Minibinder design against a Bacteroidota HotDog domain

The site on this target, the HotDog domain of a predicted 3-hydroxylacyl-ACP dehydratase from Bacteroidota, mixes hydrophobic side chains with charged groups and exposed loop backbone. A binder has to cover the greasy patches without taking water away from polar groups and leaving them unpaired.

Target sequence: MLATKSTITQYIPQREPIVMIHNLVEVSDEHAVTQLAIEPENVFVSEGYFAEPGLVENIAQTAAVHVGYQCKQKNIPVPIGYIAAVRDLKINILPKENSTITTSIRIVNQVLELTIAQGKVEQDGQVLCSCEMRIFAKIQVP

Starting design, a 75-residue minibinder: QREYDFDARVFFENAPFVLLKGRLYFVSMVVDEEDLEEALEALEELAEENGADSRVVKSRNSDGTYRIVFYFRPR

However reasonable they look, all structures and binding effects here are computed, not measured. Each variant is built from and compared with the reference, the best design so far. Swapped residues are always the binder's.

Variant 1. With leucine in place of both Arg2 and Asp7, and glutamine in place of Arg60, the design ranks about the same. Position 2, in a loop, loses a salt bridge to target Glu52 and a backbone hydrogen bond to target Ile91, so these links appear dispensable here. The other two positions lie at the fringe of the interface. The starting design remains the reference.

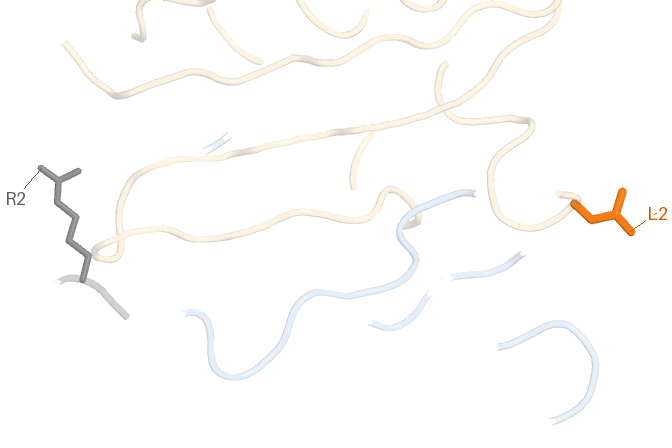
Leucine (orange) in place of Arg2 (gray), with the old binder laid onto the new pose; target residues, blue in other close-ups, are too distant to draw. Here and below, any dashes link polar atoms that lie close in one sampled model; the text follows the consensus of the predictions, so the two can differ.

Variant 2. Asparagine in place of Gln1, tryptophan in place of Val57 and tyrosine in place of Arg73 leave predicted binding essentially unchanged. The indole keeps valine's contacts with target Ile18 and Val43, reaches Phe44 and Pro53, and hydrogen-bonds to the Val43 backbone. However, the pose shifts and binder Arg55 loses its own bond to that backbone, so gains and losses may cancel. The swaps are not kept.

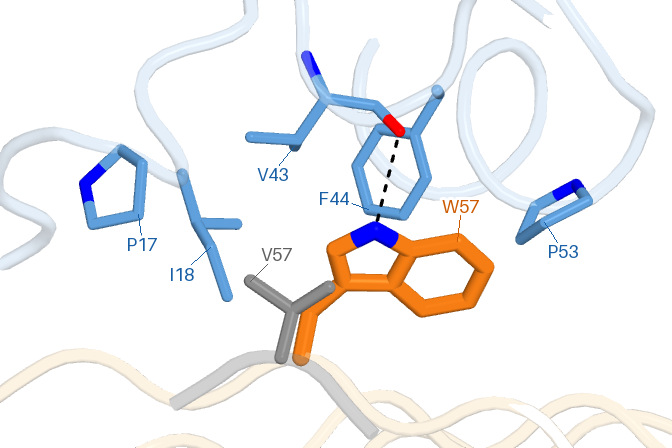
Tryptophan in place of Val57, with target Pro17, Ile18, Val43, Phe44 and Pro53.

Variant 3. Tyrosine in place of Lys58 is predicted to be harmless. Either side chain at this strand 4 position only grazes target Pro17 and Ile18, which probably explains the indifference. The reference stands.

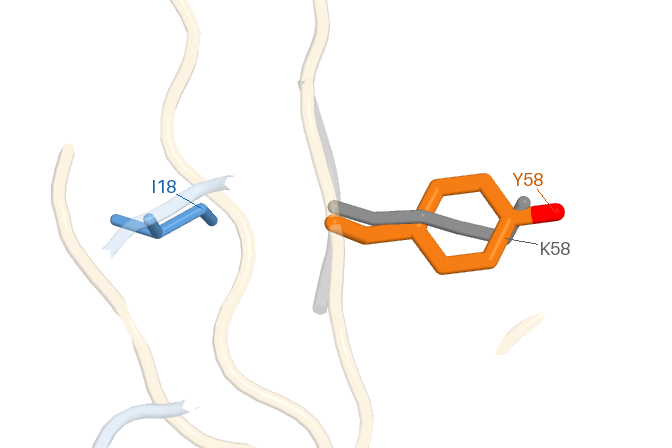
Tyrosine in place of Lys58, with target Ile18.

Variant 4. Valine in place of Arg2, isoleucine in place of Ala8 and methionine in place of Ser59 together rank worse. In the reference, Ser59 rests against target Ile18 and hydrogen-bonds to the backbone of target Arg15 and Glu16. Methionine may be too long for that space, but the variant has no reliable pose and no swap is isolated.

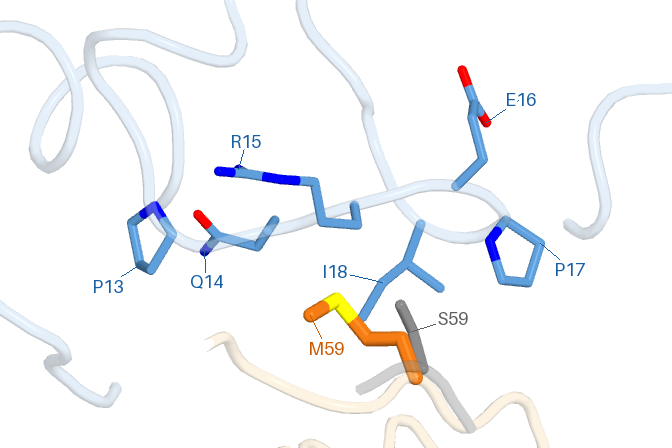
Methionine in place of Ser59, with target Pro13 through Ile18.

Variant 5. Alanine in place of Asp5, glutamate in place of Asp63 and histidine in place of Arg67 are predicted to boost binding greatly. Arg67, on strand 5, lies against target Gln14 and bonds to the Gly81 backbone; histidine instead meets target Ile18 and hydrogen-bonds to Glu57. A compact polar ring plausibly suits this boundary between hydrophobic and acidic surface. Position 63 still touches target Ile80, and position 5 has no lasting contact. The credit cannot be divided, and all three swaps enter the new reference.

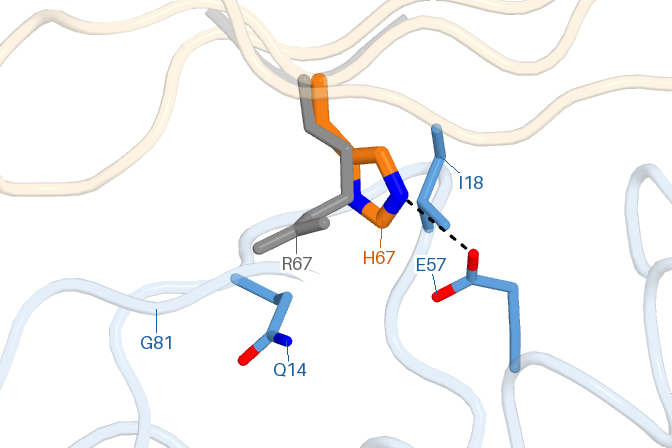
Histidine in place of Arg67, with target Gln14, Ile18, Glu57 and Gly81.

Variant 6. Valine in place of Ser59 makes predicted binding far weaker. Valine lacks the hydroxyl that can bond to the backbone of target Arg15 and Glu16, and it adds a branch close to that loop. Either crowding or lost bonds could be responsible, and no dependable pose emerges to distinguish them.

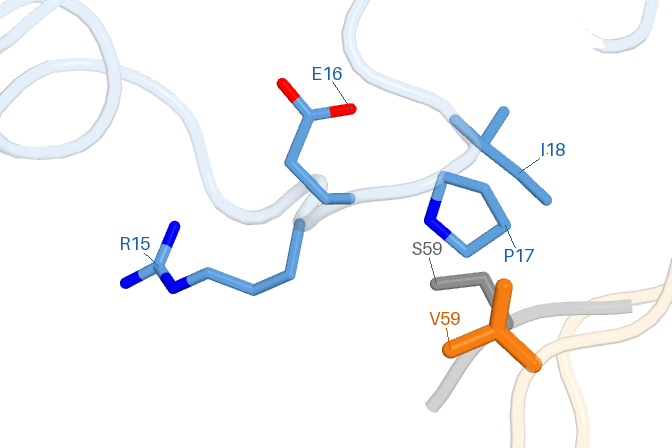
Valine in place of Ser59, with target Arg15 through Ile18.

Variant 7. The design ranks far worse with leucine in place of Arg55 and tyrosine in place of Ser59. Both original residues tie strand 4 to target backbone, Arg55 doing so at Val43. Leucine's side chain cannot hydrogen-bond, and tyrosine probably crowds the target loop, though the binder's placement is too uncertain to confirm this.

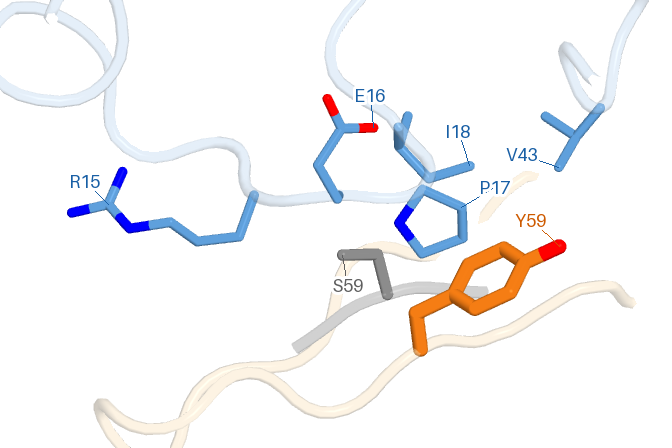
Tyrosine in place of Ser59, with target Arg15 through Ile18 and Val43.

Variant 8. Tryptophan in place of both Lys58 and Glu63, with phenylalanine in place of Tyr71, is predicted to diminish binding. Trp63 spreads across target Pro79, Ile80 and Gln140 and bonds to the Val78 backbone, while positions 58 and 71 keep their contacts. Yet binder Ser59 loses its bond to target Glu16, and binder Asn61 leaves target Pro13. The added bulk may compromise the neighbouring fit.

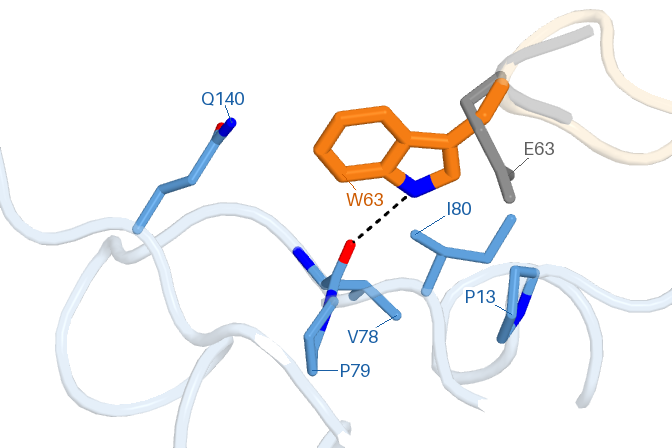
Tryptophan in place of Glu63, with target Pro13, Val78, Pro79, Ile80 and Gln140.

Variant 9. Asparagine in place of Arg55 and aspartate in place of Ser59 are predicted to be very harmful. No trustworthy pose results, so keeping both positions polar is evidently not enough. Asparagine may fall short of target Val43, and aspartate may face backbone carbonyls with a negative charge.

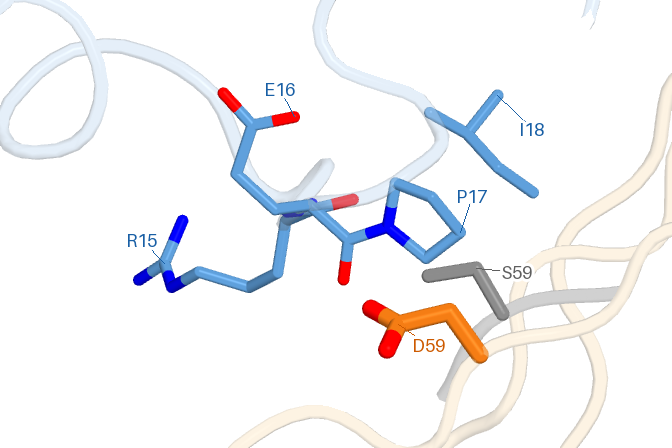
Aspartate in place of Ser59, with target Arg15 through Ile18.

Variant 10. On its own, leucine in place of Arg55 ranks far worse. The hydrogen bond to the target Val43 backbone gives way to a glancing touch, and a new bond between binder Asn14 and target Tyr82 does not compensate. This suggests that arginine's reach and donor groups matter.

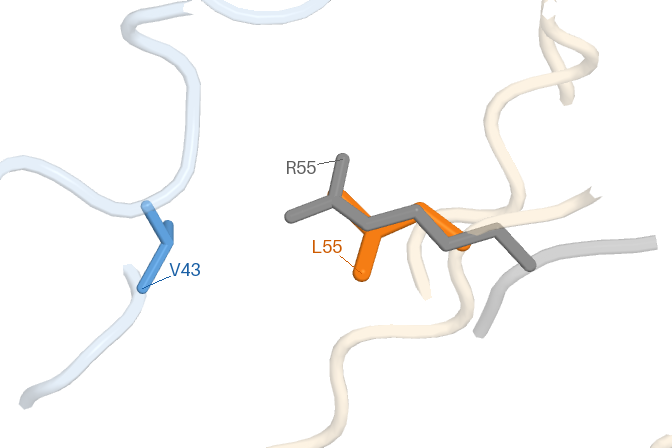
Leucine in place of Arg55, with target Val43.

Variant 11. Predicted binding is far weaker with phenylalanine in place of Arg55. The ring merely brushes target Val43 and Phe44, and the backbone bond is again lost. Despite those hydrophobic neighbours, the position seems to need a long polar side chain.

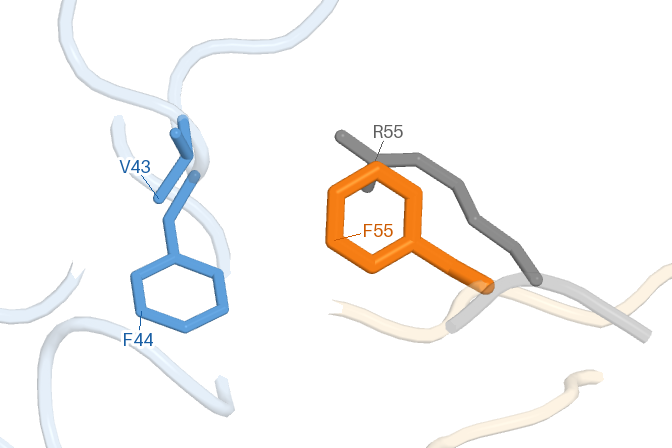
Phenylalanine in place of Arg55, with target Val43 and Phe44.

Variant 12. Lysine in place of Ser59, phenylalanine in place of Arg60 and tyrosine in place of Glu63 rank far worse. Without a credible pose, the new contacts are unknown. Lysine crowding the target loop from Arg15 to Ile18 would fit the earlier enlargements of Ser59, although the aromatic swaps may contribute.

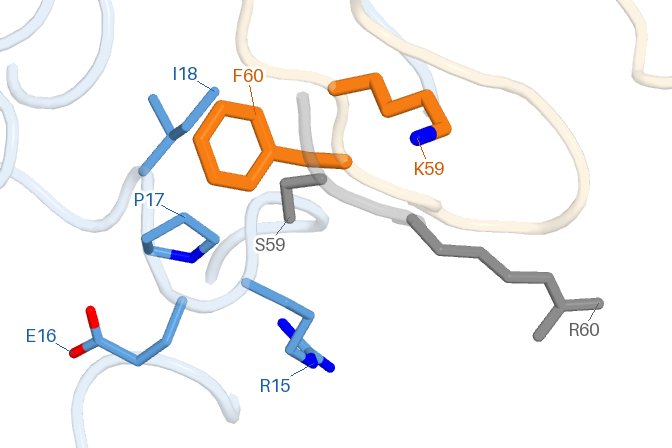
Lysine in place of Ser59 and phenylalanine in place of Arg60, laid onto the earlier design's pose, with target Arg15 through Ile18.

Variant 13. Aspartate in place of Asn14, phenylalanine in place of Tyr25 and isoleucine in place of Phe26 weaken predicted binding. On the reference's strand 3, Tyr25 hydrogen-bonds to target Glu52, and Phe26 covers target Glu52, Pro53 and Val56. Phe25 loses contact, Ile26 no longer reaches Val56, Asp14 gives up a faint touch on target Ala84, and the pose moves. Poorer coverage of the target helix is a likely cause.

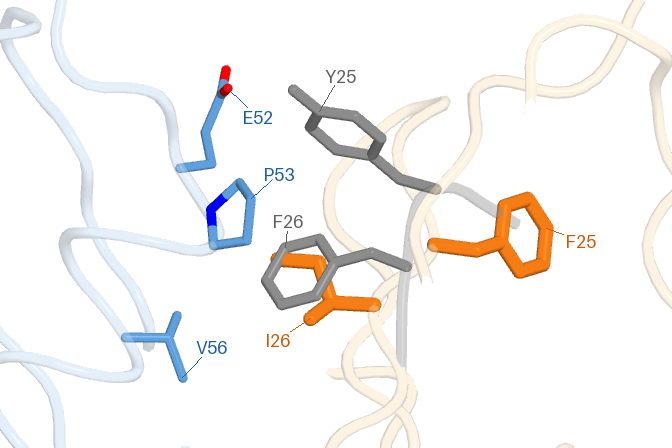
Isoleucine in place of Phe26 and phenylalanine in place of Tyr25, with target Glu52, Pro53 and Val56.

Variant 14. Tryptophan in place of Tyr25 and aspartate in place of Ser62 are predicted to be harmful. Loop position 62 gains a salt bridge to target Arg15 but loses its backbone-to-backbone bond with target Pro13, while position 25 lets go of target Glu52. The new charge pair apparently cannot repay those losses.

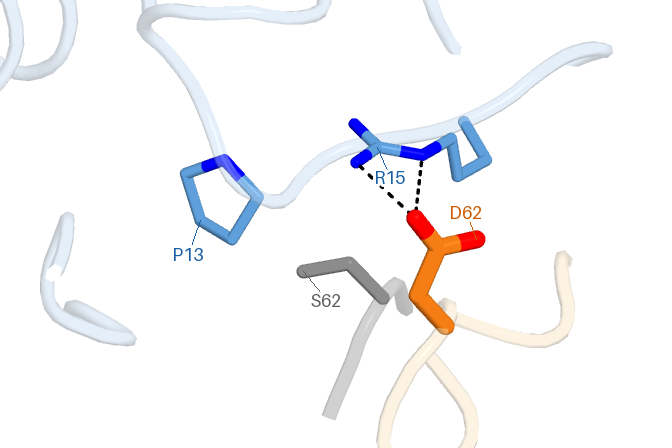
Aspartate in place of Ser62, with target Pro13 and Arg15.

Variant 15. Glutamate in place of Tyr71 is predicted to be helpful and joins the reference. Tyrosine, on strand 5, lies against target Phe44 and Pro53, whereas glutamate keeps only Pro53. The ring thus seems unnecessary, but the contacts do not explain the gain.

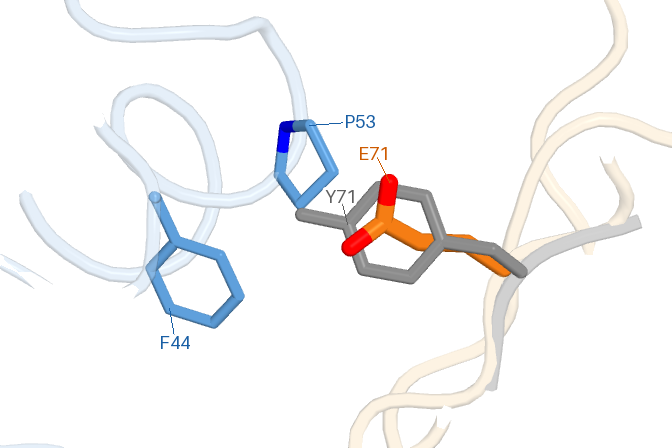
Glutamate in place of Tyr71, with target Phe44 and Pro53.

Variant 16. With isoleucine in place of Phe26 and alanine in place of Ser62, the design ranks worse. Alanine preserves serine's contacts with target Pro13. Isoleucine again misses target Val56, and binder Tyr25 loses target Glu52, despite some added packing from strand 2. Suspicion therefore falls mainly on the missing ring at 26.

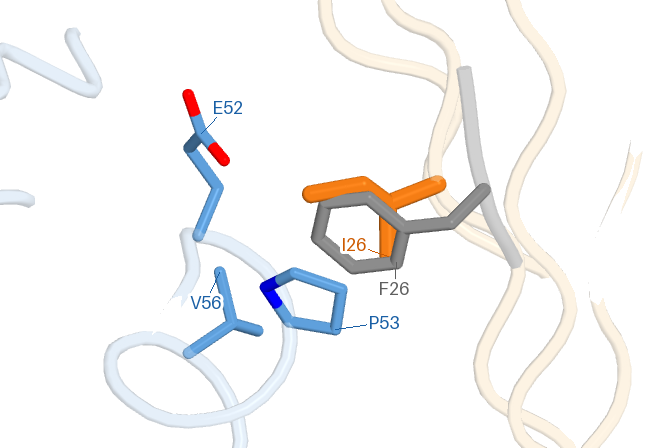
Isoleucine in place of Phe26, with target Glu52, Pro53 and Val56.

Variant 17. Isoleucine in place of Val18 and alanine in place of Ser59 make predicted binding stronger, and both are carried forward. On strand 2, the binder's new Ile18 settles against target Val86, where valine only skims target Leu89. Binder Ala8 also meets Val86, and binder Phe6 gains target Glu52 and Ile91. Ala59 stays against the target's Ile18 without serine's hydrogen bonds. Neither swap is isolated, but small size now looks more important at 59 than the hydroxyl.

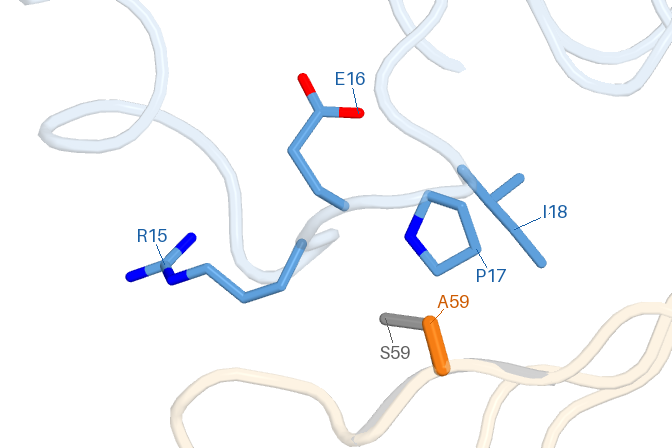
Alanine in place of Ser59, with target Arg15 through Ile18.

Variant 18. Isoleucine in place of Val27 and aspartate in place of Glu63 are predicted to diminish binding sharply. Position 27 has no stable target contact in either form, and both acids touch target Ile80, so local contacts offer no explanation. Binder Phe6 and Ala8 lose their newly gained packing, which hints at an indirect effect.

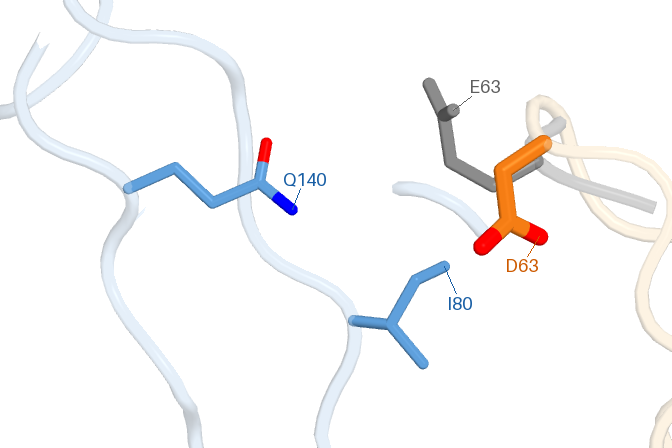
Aspartate in place of Glu63, with target Ile80 and Gln140.

Variant 19. Leucine in place of Asn61 and valine in place of Pro74 rank far worse. Position 61 moves from target Pro13 to Gln14 and Arg15, and binder Phe6 and Ala8 again lose their added packing. Leucine may seat the binder differently, or removing proline may loosen a binder loop that does not itself engage the target.

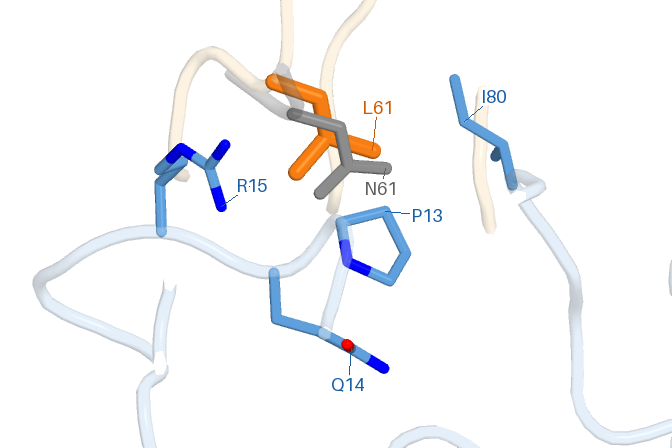
Leucine in place of Asn61, with target Pro13, Gln14, Arg15 and Ile80.

The best design is variant 17, which ranks far better than the start and has a confidently predicted interface. Its accumulated swaps give Ala5, Ile18, Ala59, Glu63, His67 and Glu71.

Final sequence: QREYAFDARVFFENAPFILLKGRLYFVSMVVDEEDLEEALEALEELAEENGADSRVVKARNSEGTYHIVFEFRPR

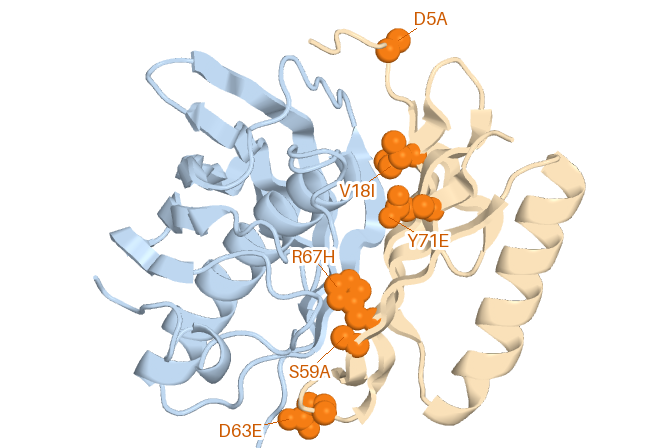
The final complex, with the target pale blue, the binder pale orange and side chains that differ from the start as orange spheres.

Along the target's loops, the predictions favor a very small residue at binder position 59, alanine or serine, and arginine at 55 to reach the backbone of target Val43. They also favor keeping binder Asn61 and the backbone of residue 62 against target Pro13. Over the target helix, they favor binder Tyr25 bonding to Glu52, the Phe26 ring extending to Val56, and glutamate rather than tyrosine at 71. Binder His67 beside target Glu57, Glu63 beside target Ile80, and hydrophobic packing from positions 6, 8 and 18 around target Val86 to Ile91 are supported too, though only through combined swaps.

The predictions argue most clearly against anything larger than serine at 59 and against hydrophobic replacements at 55. Extra aromatic bulk at 57, 58 or 63 brings no predicted benefit in the variants tried, even where it adds contacts.